# A nanobody against an archaeal Lrp/AsnC regulator

The target was an Lrp/AsnC family transcriptional regulator from a Thermoprotei archaeon.

Target sequence: MVEAYIHIRVETGKGPEVIKQLRALPEVKEVHPVTGPYDIIAKIEVTNTKALTELLVTKMHKIEGIRDTTTSIILD

Starting nanobody, numbered sequentially along the chain: EVQLVESGGGLVRAGGSLRLSCAASLRVFASRSLAAGWFRQDPGKEREFVAAISGFDGATSYPDSVKGRFTISKDNARNAVYLQMNNLKPEDTAVYYCAVGAIASSDVDDYAYWGQGTQVTVSS

Backbone model:
Amino acid sequence: MVEAYIHIRVETGKGPEVIKQLRALPEVKEVHPVTGPYDIIAKIEVTNTKALTELLVTKMHKIEGIRDTTTSIILD
Amino acid sequence: EVQLVESGGGLVRAGGSLRLSCAASLRVFASRSLAAGWFRQDPGKEREFVAAISGFDGATSYPDSVKGRFTISKDNARNAVYLQMNNLKPEDTAVYYCAVGAIASSDVDDYAYWGQGTQVTVSS
């Protein structure tokens, strides 16, 4: 089991739509708009690092309105 | 689906140089959440780690066998990853594969998407 935080920057005005799509994904356990250099933080759970790559490539990068993501894998 | 396509392989004499390129059908190499790697394989052997680069900070890693001779780099605007291979040796002869994963790793099992490979042949 791998847990990670995904920090997300969105195109202007796209935040609510992106949040809605993120919350619909079964791998995504929490989604919050945040202050600071990122617009959204999501917490995700996947089975392994290969599954993390598949989530990022097949689902996350297809969500219109996402400019950029940065992933932090939880080590504990 | 993401497709990875390697190019730039070929025949070169020992001591020569080649630059491999890997292009992707989706903007995976521009992502700070993804990592790229290069691996190589001789017939009948397991894939050997050659280089990795992190999308987050651009940190690179190499095994001792290629360190100082090979350089991995990426171009976010072109959505491409490169492997510059200098001072090539006959033992560098192999099929070279690019790969995409979530972490820059020497472990083949950490990569989800792979290219078809490009042949590099180094003659003495």

All structures and outcomes described here were computed, and none was measured.

## The target's strand and helix around Thr70 and Thr49

The first design carried S33A in CDR1. The binder's Ser33 had packed on the target's Leu56 and hydrogen-bonded along Thr69, Thr70 and Thr71. The calculation disfavored the change, and the starting design was retained. No reliable bound arrangement emerged, perhaps because alanine has no polar side chain to offer this strand.

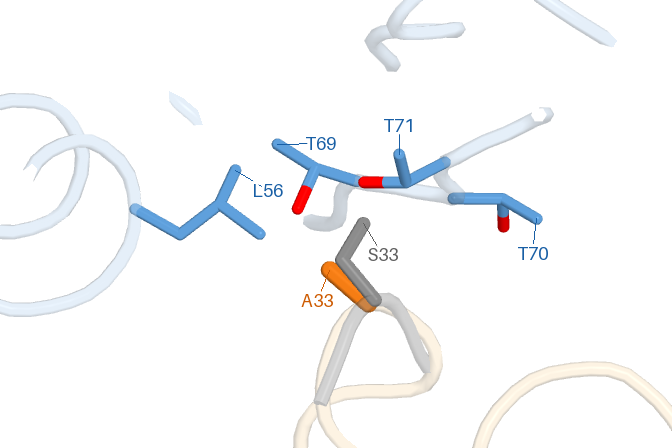
S33A beside the target's Leu56 and Thr69 to Thr71, with the old side chain gray, the new one orange and target residues blue. Dashes in these pictures mark polar contacts in a single prediction; the text goes by what most predictions agree on, which may be fewer bonds.

D110Y replaced a CDR3 aspartate that hydrogen-bonded to the target's Thr49. Predicted affinity was about the same, and the mutation was dropped. The tyrosine lay against the target's Thr49 and Ile73, but the binder's Ser33 lost its bonds to Thr71, so gains and losses may have cancelled.

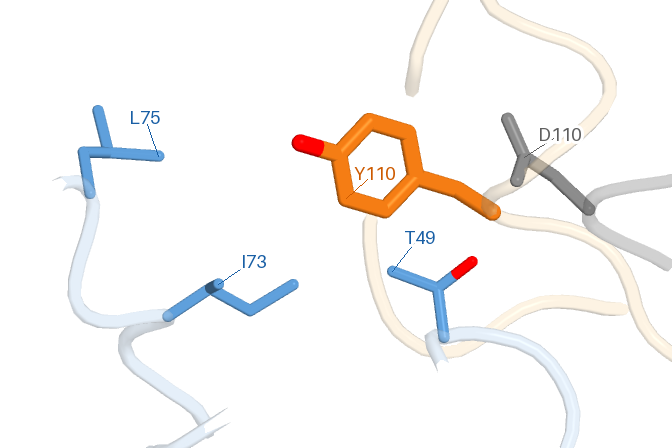
D110Y with the target's Thr49, Ile73 and Leu75.

In CDR2, F56N removed a ring that rested on the target's Thr70. The modelled interface improved, making this the best design so far. Asparagine hydrogen-bonded to the target's Thr71 backbone, while the binder's Arg32 took over packing on Thr70. An exposed strand backbone probably suited an amide better than a nonpolar ring.

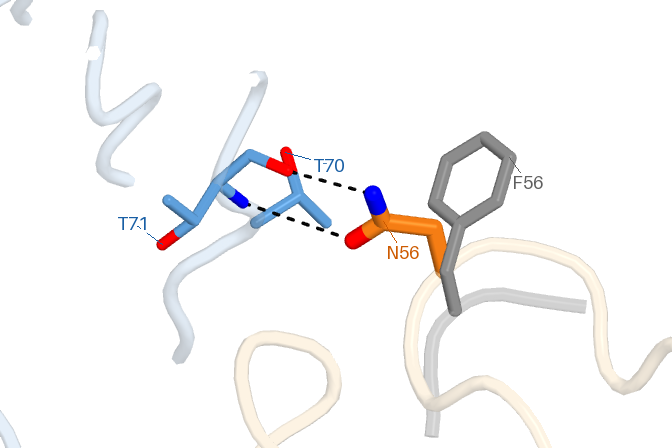
F56N with the target's Thr70 and Thr71.

## The helix face and the region around His61

L34H/Y113W changed two binder residues lying on the target's helix: Leu34 on Thr53, Leu56, Val57 and His61, and Tyr113 of CDR3 on Thr53, Glu54 and Val57. The calculation strongly disfavored the pair, which was discarded. The complex could not be modelled with confidence. A polar ring at 34 or extra bulk at 113 could each have spoiled the fit.

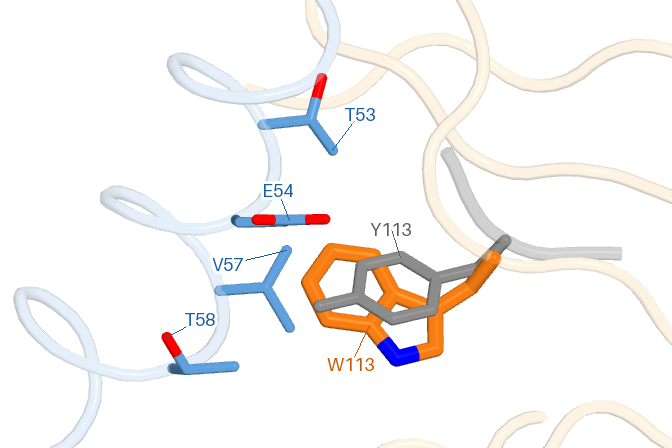
Y113W with the target's Thr53, Glu54, Val57 and Thr58.

R27Y/G101T altered CDR1's Arg27, which hydrogen-bonded to the target's His61 and Ile66, and CDR3's Gly101, which grazed Thr53. The modelled interface was no better overall, and neither mutation was kept. Tyr27 packed on the target's His61 and bonded to Arg67 and Asp68, while Thr101 made little contact. Losing the binder's Leu34 packing on Thr53 and its Asp110 bond to Thr49 may have offset the gains.

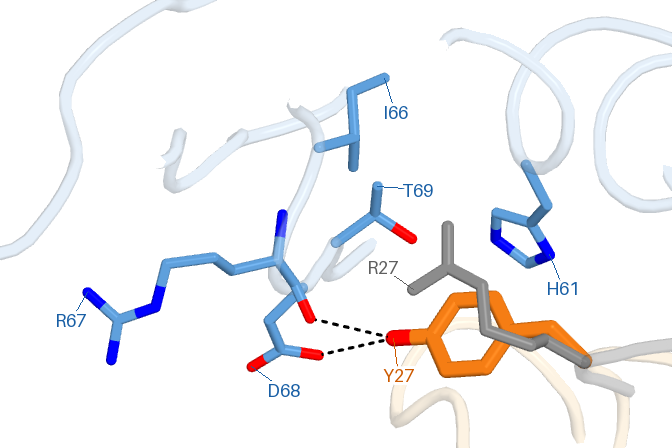
R27Y with the target's His61 and Ile66 to Thr69.

S31D replaced a CDR1 serine that bonded to the target's His61 and Thr69. Predicted affinity increased, and the mutation joined F56N in the best design so far. Asp31 packed on the target's Leu56, Thr69 and Thr70 and hydrogen-bonded to Thr69 and Thr71, while the binder's Ala30 gained a backbone bond with Thr69. A carboxylate can accept bonds from two threonine hydroxyls at once, which likely anchored the loop.

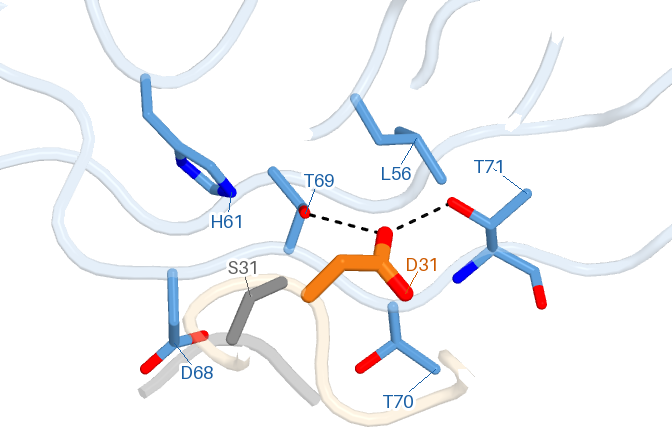
S31D with the target's Leu56, His61 and Asp68 to Thr71.

D31S/D109N took that aspartate away from the threonines and neutralized CDR3's Asp109, which only brushed the target's Lys50. The modelled interface deteriorated, so Asp31 stayed. Ser31 bonded only to the target's His61, the binder's Ala30 and Arg32 lost their backbone bonds with Thr69, and Asn109 remained marginal. Given the result for S31D alone, the reversal was the likelier cause.

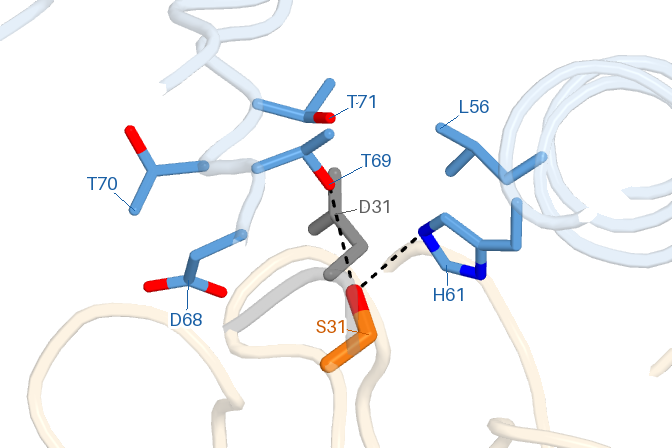
D31S with the target's Leu56, His61 and Asp68 to Thr71.

V100T/Y113W changed CDR3's Val100, in faint contact with the target's Thr53, along with the tyrosine covering Thr53, Glu54 and Val57. Predicted affinity decreased sharply, and both mutations were set aside. No dependable complex was obtained. Tryptophan was common to two such results and therefore suspect, though neither design isolated it.

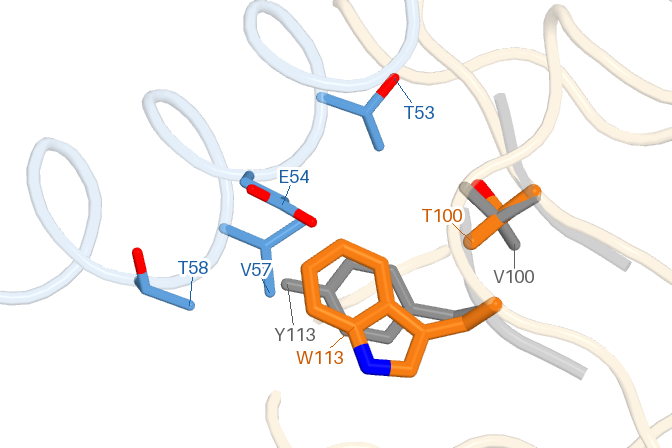
Y113W and V100T with the target's Thr53, Glu54, Val57 and Thr58.

S33N/L34Q put amides in place of the binder's Ser33, bonded to the target's Thr71 backbone, and Leu34, packed on Leu56. The calculation was essentially indifferent, and the pair was not adopted. Asn33 preserved the hydrogen bond, whereas Gln34 only skimmed the helix. Keeping the link to the strand may have made the looser packing tolerable.

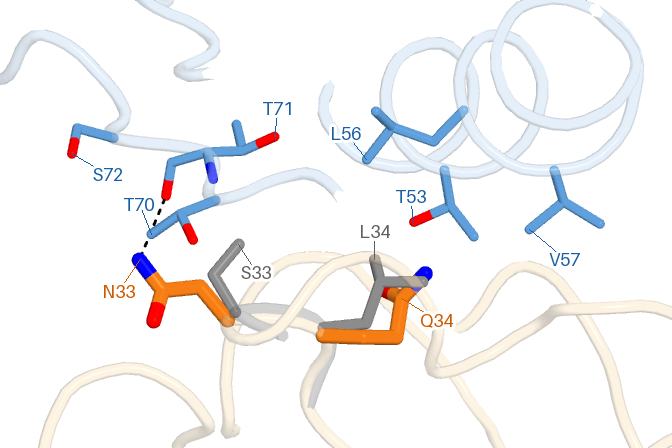
S33N and L34Q with the target's Thr53, Leu56, Val57 and Thr70 to Ser72.

## CDR2 and the loops flanking the helix

S54D changed a CDR2 serine that had no lasting contact with the target. The calculation favored it, and it entered the best design so far. Asp54 also stayed clear of the target, while the binder's Asp31 exchanged a bond to the Thr71 backbone for one to His61. The contacts did not explain the gain.

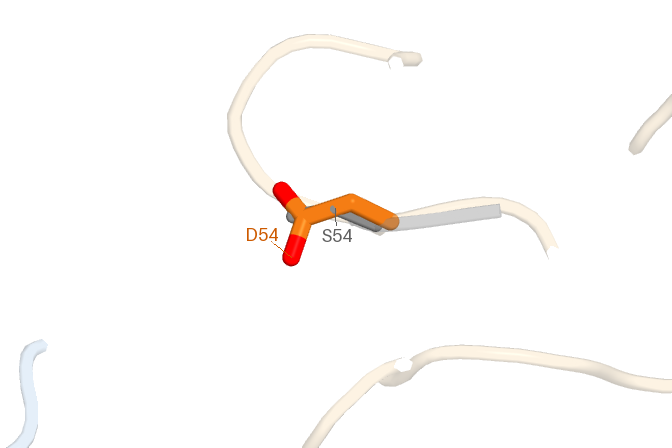
S54D, with no target residue near enough to draw.

Y113R, on its own, replaced the binder's ring over the target's Thr53, Glu54 and Val57. The modelled interface deteriorated markedly, and tyrosine was retained. Arginine formed a salt bridge with the target's Glu54, but the ring's packing disappeared, as did that of the binder's Val28 on Val57. An exposed ion pair apparently could not replace a well-fitted cover for the helix.

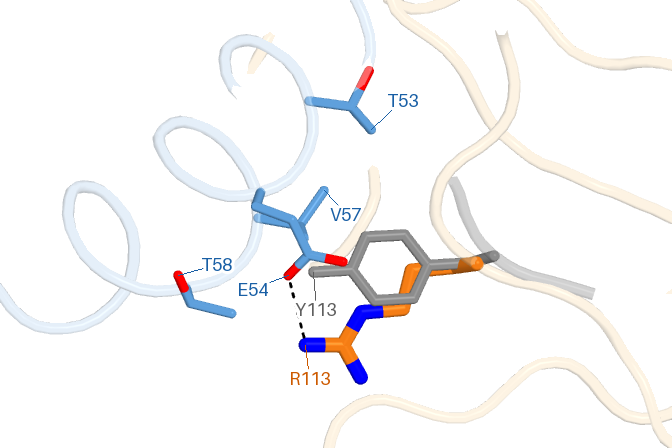
Y113R with the target's Thr53, Glu54, Val57 and Thr58.

L26K/G101R introduced positive charges at CDR1's Leu26, which had no persistent target contact, and at Gly101, at the fringe of the target's Thr53. Predicted affinity increased, and both were carried forward. Lys26 packed on the target's His61, while Arg101 only grazed Thr49 and Thr53. The binder's Arg32, Leu34 and Ala102 gained packing on Asp68, Val57 and Thr53 respectively, though Ala30 and Asp31 lost some contacts. The loops may have settled more snugly, but neither mutation could be credited alone.

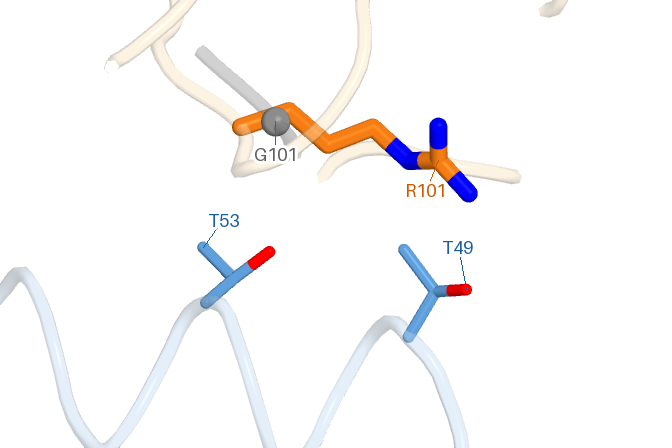
G101R with the target's Thr49 and Thr53.

## CDR1 along the threonine strand

S33T added a methyl group to the binder's serine, which packed on the target's Thr71 and bonded to its backbone. Predicted affinity decreased, and serine stayed. Threonine kept the bond but packed on Thr70 instead, and the binder's Arg32 came away from Asp68. Branching close to the backbone may have nudged the loop out of place.

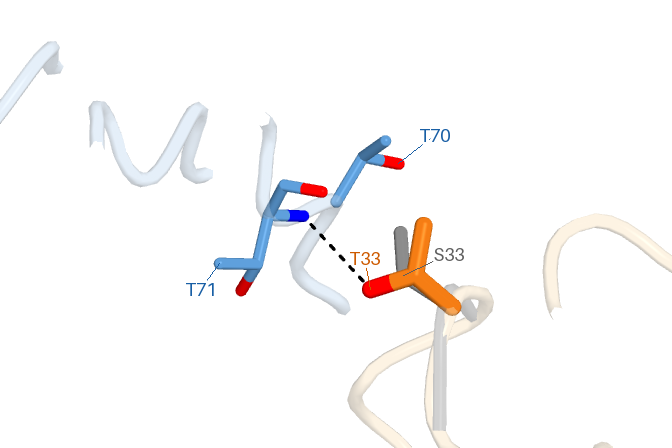
S33T with the target's Thr70 and Thr71.

K26H/S33H placed histidines where the binder's Lys26 met the target's His61 and Ser33 met Thr71. The pair was heavily disfavored by the calculation and was abandoned. His26 made no stable contact, and His33 packed on Thr71 and Ile73 without the backbone bond. The binder's Val28, Asp31 and Arg32 also lost packing, suggesting that one or both rings displaced CDR1.

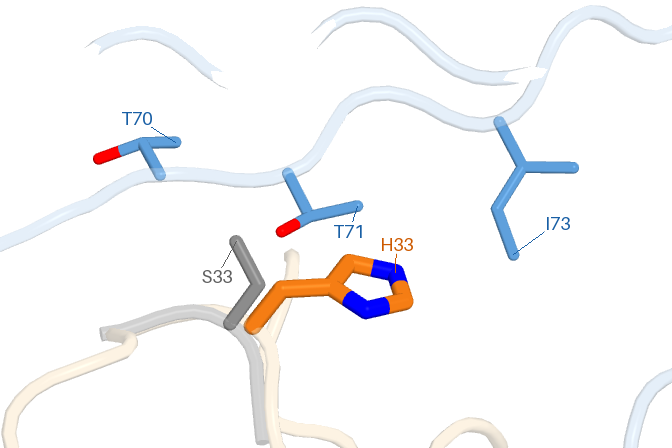
S33H with the target's Thr70, Thr71 and Ile73.

D31S/Y113L removed the binder's carboxylate at the target's Thr69 and Thr71 and its ring across Thr53, Glu54, Val57 and Thr58. The modelled interface deteriorated severely, leaving the best design so far unchanged. The nanobody could not be placed reliably, plausibly because its hold on both strand and helix was disturbed at once.

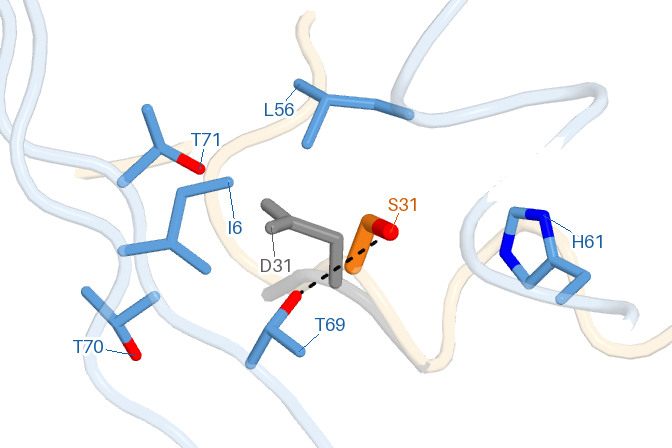
D31S with the target's Ile6, Leu56, His61 and Thr69 to Thr71.

## CDR3 and the nonpolar contacts

V108A trimmed a CDR3 valine that had no regular contact with the target. Predicted affinity was virtually unchanged, and the mutation was not kept. Alanine made no steady contact either, consistent with a position outside the interface.

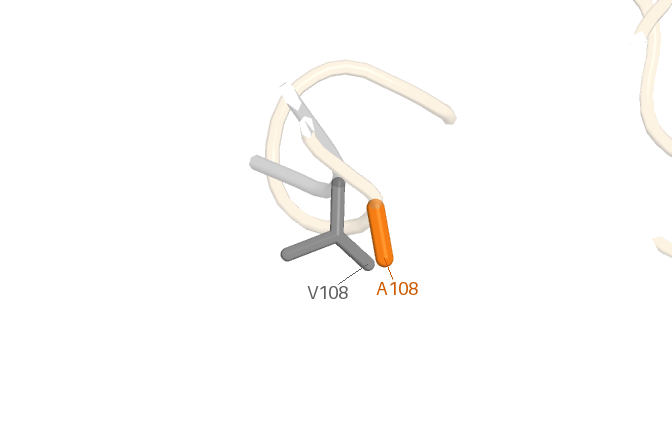
V108A, with no target residue close enough to show.

A102E replaced a CDR3 alanine that packed on the target's Leu52 and Thr53 and bonded to Thr53 through its backbone. Predicted affinity decreased steeply, so alanine remained. Glutamate kept that bond and lay against the target's Leu52 and Ile73, while the binder's Leu34 and Ile103 lost packing on Val57 and Thr49. A longer, charged side chain was probably costly in these nonpolar surroundings.

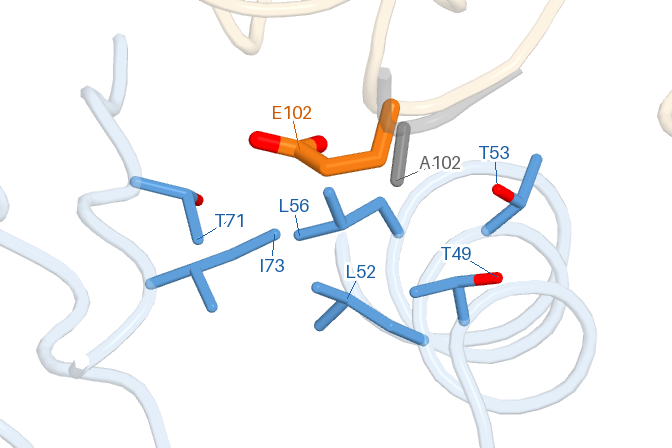
A102E with the target's Thr49, Leu52, Thr53, Leu56, Thr71 and Ile73.

V28I/I103V enlarged CDR1's Val28, which sat on the target's Val57, and shortened CDR3's Ile103, which sat on Thr49 and Ile73. The calculation favored the pair, and both were kept. Ile28 still packed on Val57, and Val103 retained only Thr49. A subtly better fit was possible, but the contacts offered no clear reason and the two effects could not be separated.

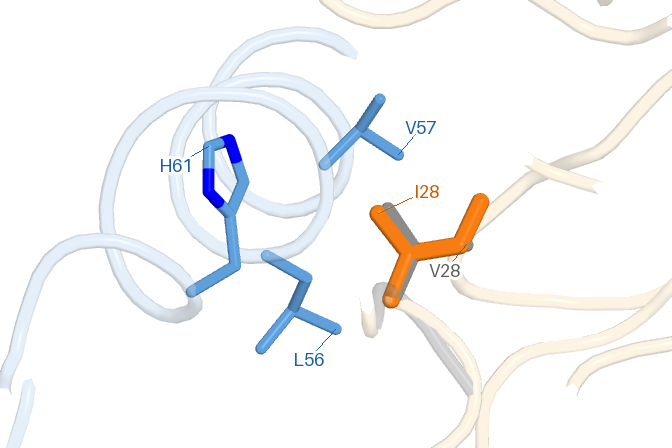
V28I with the target's Leu56, Val57 and His61.

## What the target wanted from a binder

The best design overall carried L26K/V28I/S31D/S54D/F56N/G101R/I103V. It was modelled with confidence, and its predicted affinity was far above that of the starting nanobody.

Final sequence: EVQLVESGGGLVRAGGSLRLSCAASKRIFADRSLAAGWFRQDPGKEREFVAAIDGNDGATSYPDSVKGRFTISKDNARNAVYLQMNNLKPEDTAVYYCAVRAVASSDVDDYAYWGQGTQVTVSS

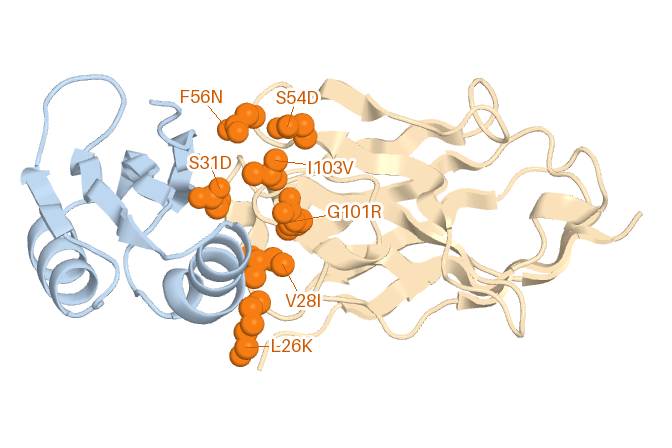
The final complex, with the target pale blue, the binder pale orange and side chains that differ from the start as orange spheres.

Along the target's strand, the predictions favored polar partners: aspartate at binder position 31 for Thr69 and Thr71, backbone bonds to Thr69 from Ala30 and Arg32, and a small, unbranched hydrogen-bonding residue at 33. Serine served there, and asparagine was tolerated alongside L34Q. Nearby, Asn56 in the binder was preferred to phenylalanine and Asp54 to serine, although neither held a steady contact in the final model.

On the target's helix, the predictions favored closely fitted packing: the binder's Tyr113 across Thr53, Glu54, Val57 and Thr58, and a small Ala102 against Leu52 and Thr53. The binder's Val2, Ile28 and Leu34 gathered around Val57, with Val103 on Thr49 and Lys26 on His61 at the edges.

The calculations argued against alanine or threonine at binder position 33, a long acidic side chain at 102, and trading the ring at 113 for a salt bridge. Every design that replaced Tyr113, alone or with another mutation, was strongly disfavored.